Interviewer: The target is C-X-C motif chemokine 2: MARATLSAAPSNPRLLRVALLLLLLVAASRRAAGAPLATELRCQCLQTLQGIHLKNIQSVKVKSPGPHCAQTEVIATLKNGQKACLNPASPMVKKIIEKMLKNGKSN

The starting binder is a nanobody, numbered sequentially along its chain: DVQLVESGGGLVQPGGSLRLSCAASESISSFFLMAWYRQGPGEQRELVAVIYDDGSTRYADSVKGRFTISRDNAKNMVYLLMSNLRPEDTAVYYCNRGEYAPWGQGTQVTVSS

Modelled complex:
Amino acid sequence: MARATLSAAPSNPRLLRVALLLLLLVAASRRAAGAPLATELRCQCLQTLQGIHLKNIQSVKVKSPGPHCAQTEVIATLKNGQKACLNPASPMVKKIIEKMLKNGKSN
Amino acid sequence: DVQLVESGGGLVQPGGSLRLSCAASESISSFFLMAWYRQGPGEQRELVAVIYDDGSTRYADSVKGRFTISRDNAKNMVYLLMSNLRPEDTAVYYCNRGEYAPWGQGTQVTVSS
Repeated sequence: MARATLSAAPSNPRLLRVALLLLLLVAASRRAAGAPLATELRCQCLQTLQGIHLKNIQSVKVKSPGPHCAQTEVIATLKNGQKACLNPASPMVKKIIEKMLKNGKSN
Repeated sequence: DVQLVESGGGLVQPGGSLRLSCAASESISSFFLMAWYRQGPGEQRELVAVIYDDGSTRYADSVKGRFTISRDNAKNMVYLLMSNLRPEDTAVYYCNRGEYAPWGQGTQVTVSS
């Protein structure tokens, strides 16, 4: 009777195995559930262009996926100081990136 | 930051082949592009080849048809297979992940008879 009041320790070996598996699943889910609520996924680019004229571009930045955005972002800084988001999948945008890589300086 | 280590350079005769390797310290599967550059004696660094995350590739005209860029995401490796090498391919070769990234030390390729 005293053993039956210990709800997490069944006397049946089959139930013990199930209880241990459930405890392991709870422990694993607590690690995953501990992720901070404060993270909001925010991509900088809400919309993208398929291209812009090269003469208007001063520089291009490629941002890798990260905690705040699961997508690659390609952000052009225009010579007038404005920023434009470019579609990374666009063949024209890839050509723009390649020309910037050829003309740009390495860090 | 990701670290990139180039290797596989050496001395090779004209017409020979060589495979360069670029090992990354982090997963490359999320990188939008990887590229090989080269810098010959007294020259500026030039773009040689690009491979994008979708597998598409681009080459400088001077190496098109002779060089092949590839990537192995499981091994975190980028390769440059160089065939039919010429003396003008002599350079230090660098891999890089795009416009903004630290340069490695590179790997020397010397094509000489």

Designer: Every structure and binding outcome here comes from computation rather than experiment.

Interviewer: Where does the S30E/S56N variant land relative to the starting design?

Designer: Below it, in the predictions. In CDR2, Ser56 hydrogen-bonds to the target's Lys94, whereas Asn56 only grazes it. Position 30 in CDR1 stays peripheral. Either mutation could be responsible, and the starting design stays.

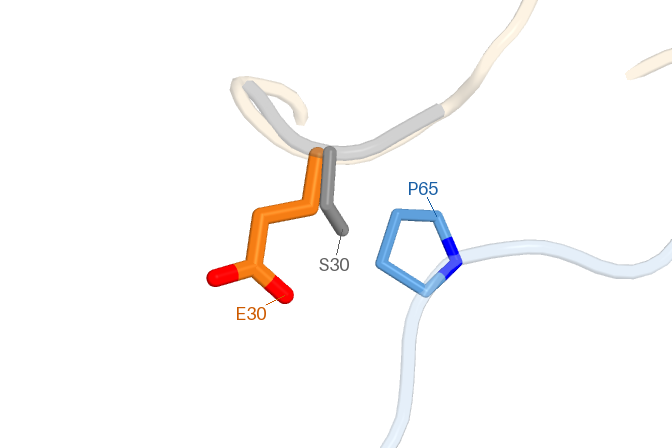
S30E near the target's Pro65, with the old side chain gray, the new one orange and target residues blue. In every panel, a dashed line is a polar contact in that particular model; the discussion ignores those that don't recur across predictions.

Interviewer: True or false: F32S/Y100E would favor binding.

Designer: False; it is predicted to be far worse, with no reliable pose. Phe32 in CDR1 rests against the target's Val62, Thr72, Pro88 and Ile97, a largely nonpolar patch that a small polar serine probably cannot cover. CDR3's Tyr100, which lies against the target's Asn107, changes too, so the cause is uncertain.

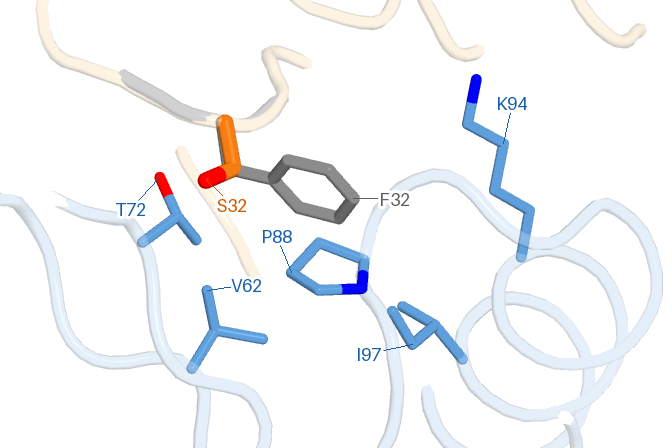
F32S laid onto the earlier pose, with target residues Val62, Thr72, Pro88, Lys94 and Ile97.

Interviewer: How does S30I/G98S change affinity?

Designer: It is predicted to lower it sharply, leaving no dependable pose. Ser30 only brushes the target's Pro65, and CDR3's Gly98 its Leu101, so these faint contacts don't explain the drop.

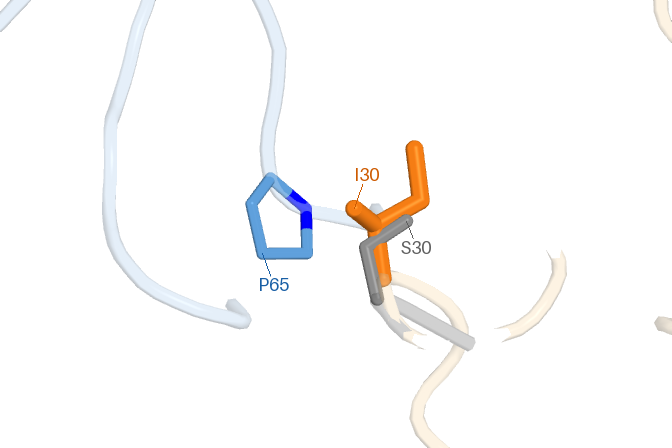
S30I beside the target's Pro65.

Interviewer: Does S30T push affinity up or down?

Designer: Neither, the predictions suggest. Threonine keeps the hydroxyl and adds a methyl, but only skims the target's Ser64 and Pro65. We keep Ser30.

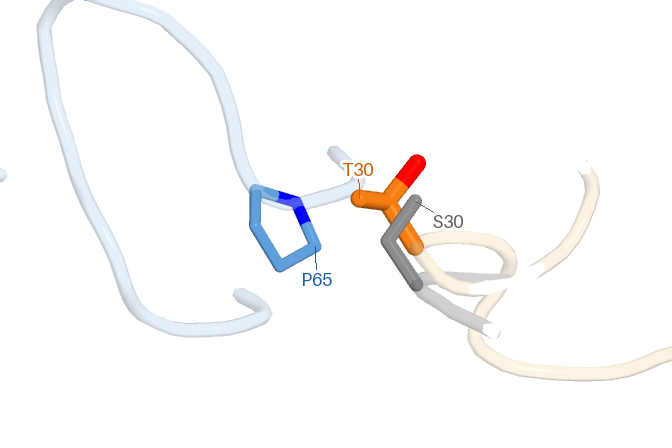
S30T beside the target's Pro65.

Interviewer: Where does F32L/Y52F land?

Designer: On par, as modelled, so we stay with the start. Leu32 covers the same target patch except Ile97. In CDR2, Tyr52 hydrogen-bonds to the target's Glu98 and Lys94 backbone; Phe52 gives up those bonds but packs against Lys94 and Ile97. The binder's Ser56 loses its bond to Lys94, while its Arg58 gains contact with the target's Lys95. Gains and losses may cancel.

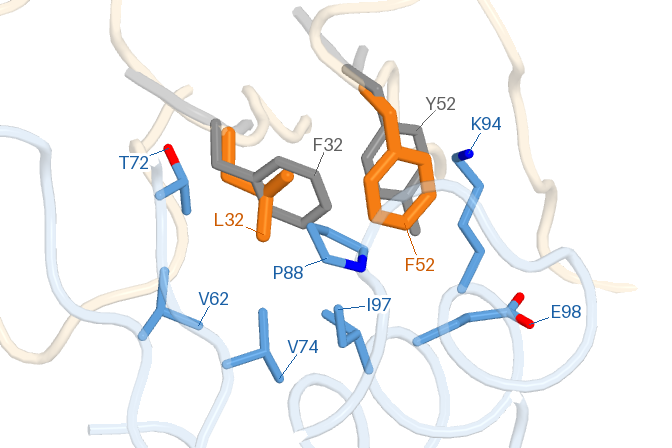
F32L/Y52F among target residues including Val62, Pro88, Lys94, Ile97 and Glu98.

Interviewer: True or false: D53Y/A101V would favor binding.

Designer: False; predicted binding weakens, and the pose is uncertain. Asp53 in CDR2 hardly reaches the target's Thr72, and Ala101 in CDR3 hardly reaches its Asn107. Both replacements are bulkier, but the contacts offer no clear explanation.

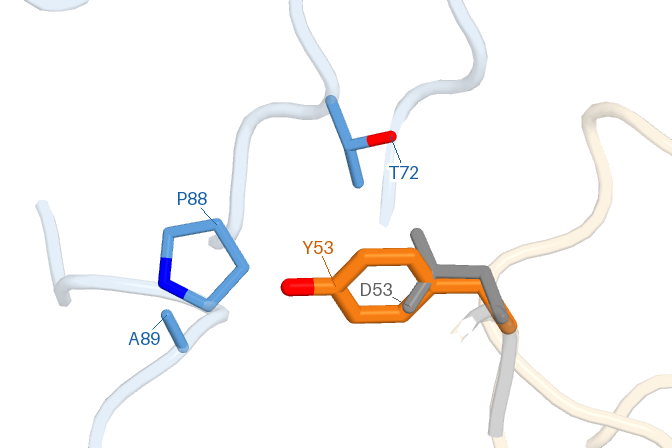
D53Y near the target's Thr72, Pro88 and Ala89.

Interviewer: How does R58H change affinity?

Designer: It probably raises it, according to the prediction. Arg58 in CDR2 forms a salt bridge with the target's Glu98; histidine makes a hydrogen bond instead and still packs against it. A compact ring with less charge may suit a helix that also carries lysines. This becomes the best design so far.

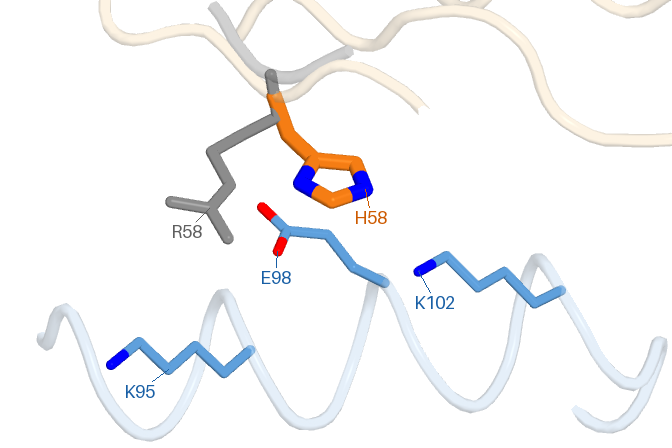
R58H with the target's Lys95, Glu98 and Lys102.

Interviewer: Does Y52N/D53Y move affinity up or down?

Designer: Far down in the predictions, with no trustworthy pose. Asparagine can hydrogen-bond but lacks the ring that Tyr52 lays against the target's Lys94 and Glu98. D53Y also appeared in an earlier weaker variant, so either mutation may contribute.

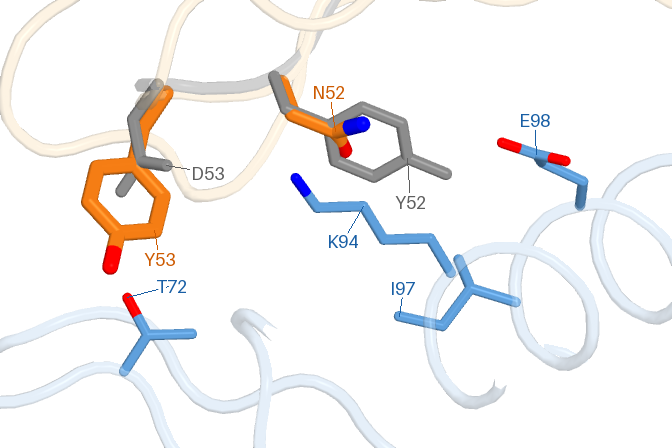
Y52N/D53Y laid onto the earlier pose, with target residues Thr72, Lys94, Ile97 and Glu98.

Interviewer: Where does E99S/Y100K land against the best design so far?

Designer: Above it, computationally, so both CDR3 mutations carry forward. Glu99 packs against the target's Val62 and hydrogen-bonds to its Ser64, while Ser99 merely brushes its Ser106. Lys100, like the tyrosine before it, just grazes the target's Asn107. These sparser contacts don't account for the gain, and neither mutation can be credited alone.

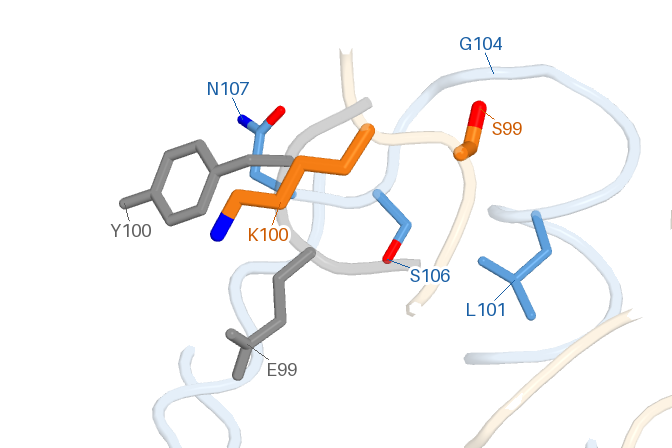
E99S/Y100K, with the old binder laid onto the new pose, near the target's Leu101, Gly104, Ser106 and Asn107.

Interviewer: True or false: Y52D would favor binding.

Designer: False; predicted binding falls steeply, and no convincing pose remains. Here position 52 changes alone. Aspartate removes the ring that packs against the target's Lys94 and Glu98, and may also put negative charge near that glutamate.

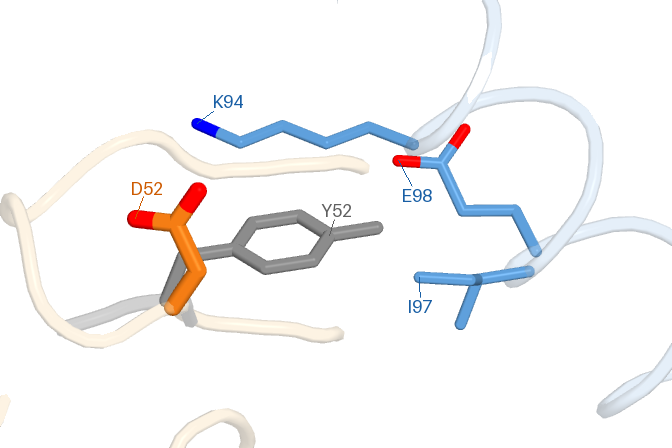
Y52D laid onto the earlier pose, with the target's Lys94, Ile97 and Glu98.

Interviewer: How does Y52F/G98R change affinity?

Designer: Predicted affinity is about unchanged, so neither is kept. Phe52 again trades hydrogen bonds for packing against the target's Lys94 and Ile97, and Arg98 reaches its Asn107. The binder's Ser56 loses its bond to Lys94, but its Phe32 packs against that lysine and its Asp53 forms a salt bridge with it. The binder's Val50 also meets the target's Leu101.

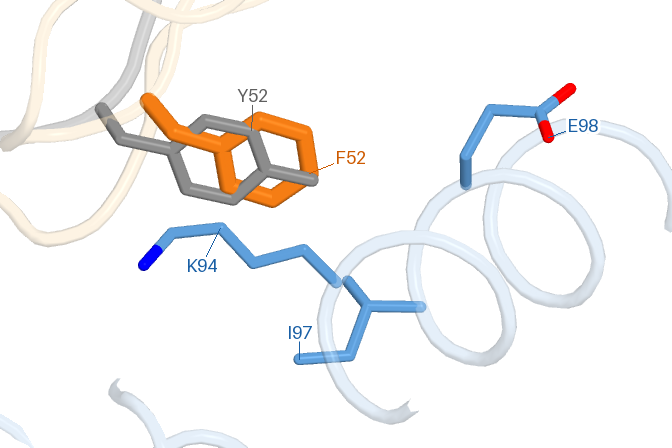
Y52F with the target's Lys94, Ile97 and Glu98.

Interviewer: Does L33Q/Y52L push affinity up or down?

Designer: Steeply down, as computed, without a reliable pose. Leu33 in CDR1 packs against the target's Leu101, a nonpolar partner that glutamine probably suits poorly. Leu52 is hydrophobic but has no flat ring to lay on the target's helix. The two effects can't be separated.

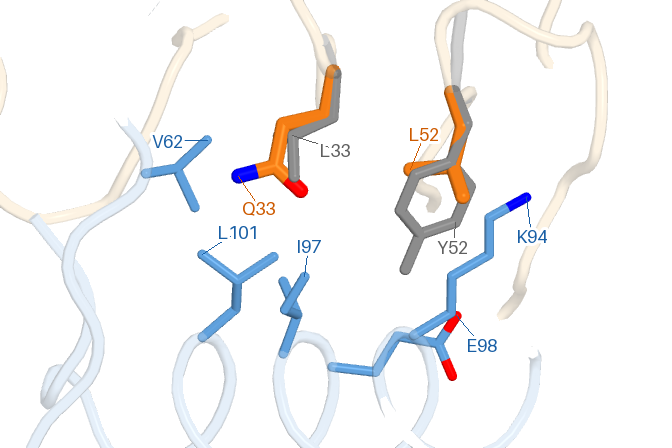
L33Q/Y52L laid onto the earlier pose, with target residues Val62, Lys94, Ile97, Glu98 and Leu101.

Interviewer: Where does Y52P/G98S land?

Designer: Far below the best design so far in predicted binding, and its placement is uncertain. Proline removes Tyr52's aromatic ring and hydroxyl and may distort CDR2. G98S was also in an earlier variant that fell sharply, so it may share the blame.

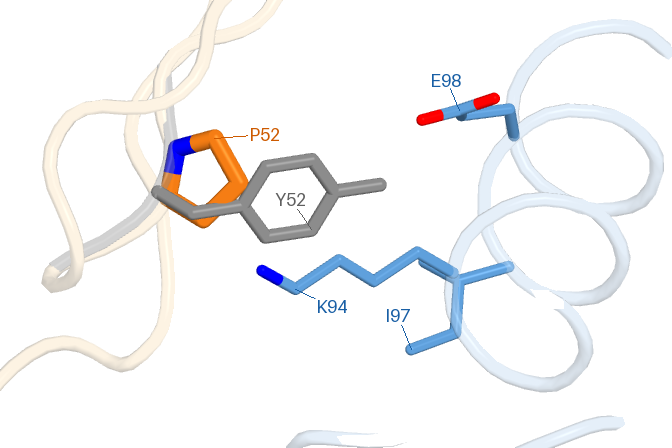
Y52P laid onto the earlier pose, with the target's Lys94, Ile97 and Glu98.

Interviewer: True or false: S56A would favor binding.

Designer: False; binding is expected to stay about the same, and Ser56 remains. Alanine swaps the hydrogen bond to the target's Lys94 for packing against it. That bond seems dispensable, so its loss alone probably doesn't explain S30E/S56N.

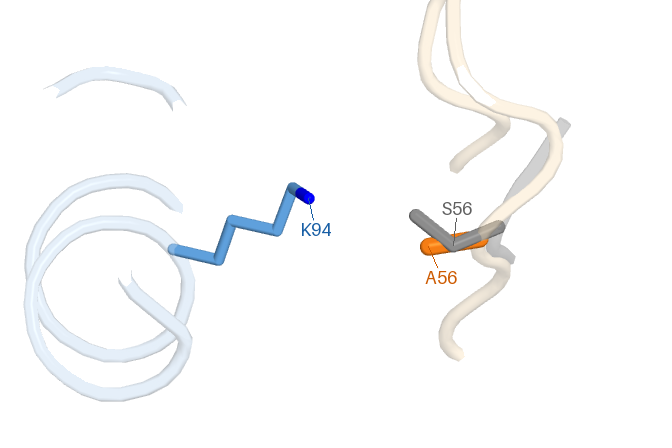
S56A beside the target's Lys94.

Interviewer: How does F32W/Y52D change affinity?

Designer: It is predicted to lower it greatly, with no credible pose. Tryptophan might crowd the target patch around Val62, but Y52D causes a steep drop by itself, so we learn little about Trp32.

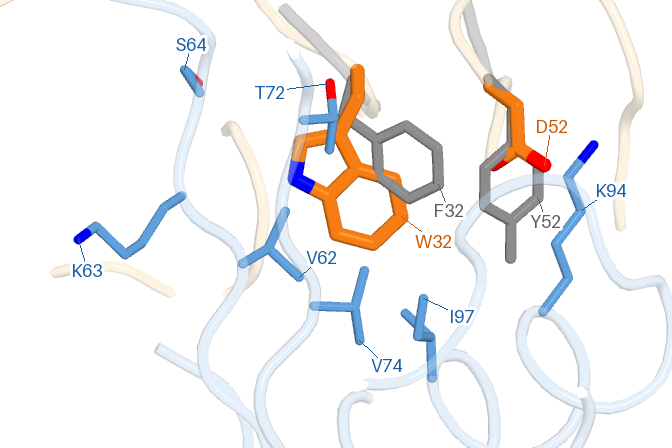
F32W/Y52D laid onto the earlier pose, with target residues including Val62, Thr72, Val74, Lys94 and Ile97.

Interviewer: Does H58N move affinity up or down?

Designer: Down, in the model, so His58 stays. Asparagine still hydrogen-bonds to and packs against the target's Glu98, so the contacts don't explain the difference. Histidine's ring may simply fit better than either asparagine or arginine.

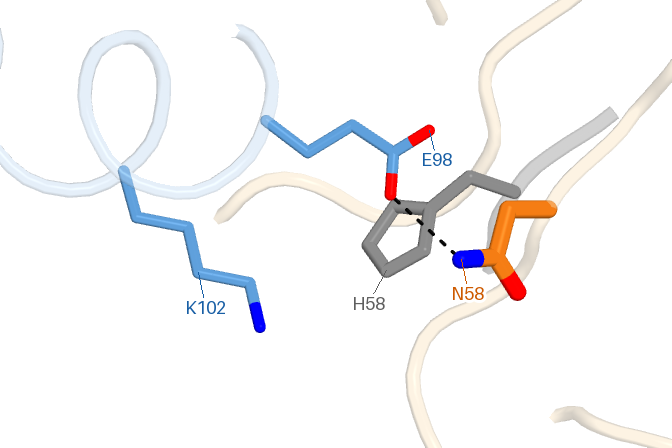
H58N with the target's Glu98 and Lys102.

Interviewer: Where does F32L/G98H land?

Designer: Above the best design so far, by prediction, and both are kept. Leu32 holds the target's Val62, Thr72 and Pro88 but lets go of Ile97. Gly98 only brushed the target's Leu101 and Ser106, whereas His98 packs against its Asn107. The binder's Ser30 now rests on the target's Pro65, and its Val50 and Ser99 on Leu101. That wider packing may explain the gain, though neither mutation is tested alone.

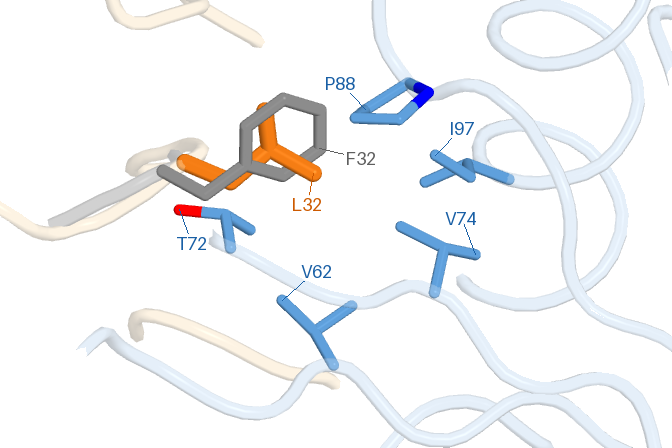
F32L with the target's Val62, Thr72, Val74, Pro88 and Ile97.

Interviewer: Which design is best overall?

Designer: The one carrying F32L/R58H/G98H/E99S/Y100K, which has a confidently modelled interface and is predicted to bind far better than the start: DVQLVESGGGLVQPGGSLRLSCAASESISSFLLMAWYRQGPGEQRELVAVIYDDGSTHYADSVKGRFTISRDNAKNMVYLLMSNLRPEDTAVYYCNRHSKAPWGQGTQVTVSS

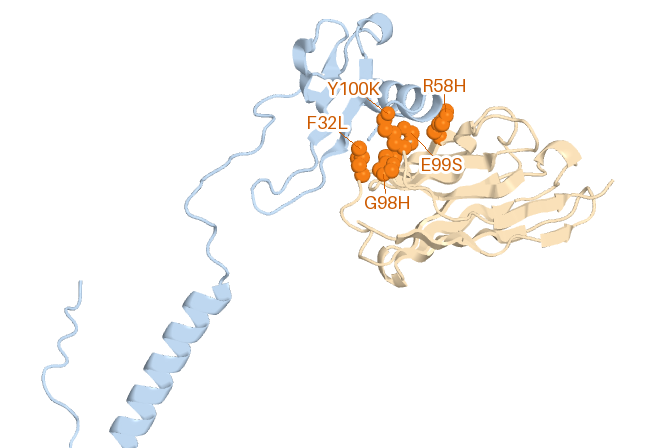
The whole final complex, with the target pale blue, the binder pale orange and side chains that differ from the start as orange spheres.

Interviewer: What does this target want from a binder?

Designer: Along the target's helix, the predictions favor an aromatic ring at binder position 52, against Lys94, with tyrosine also bonding to Glu98. Histidine is the best residue tried at 58, facing that same glutamate. The binder's Asp54 pairs with Lys94, while position 56 accepts serine or alanine.

The modelled interface also relies on nonpolar cover: leucine or phenylalanine at binder position 32 over the target's Val62, Thr72 and Pro88, and the binder's Leu33, Val50 and framework Leu47 around the target's Leu101.

In CDR3, the favored combination is His98, Ser99 and Lys100. The latter two hydrogen-bond to the target's backbone from Gly104 to Ser106, while the binder's Arg97 bonds to the target's Ser64.

The predictions argue most clearly against losing the aromatic ring at binder position 52, especially to aspartate, and against asparagine at 58. Polar residues at 32 or 33, tyrosine at 53 and serine at 98 also look risky, though each appears only alongside another mutation.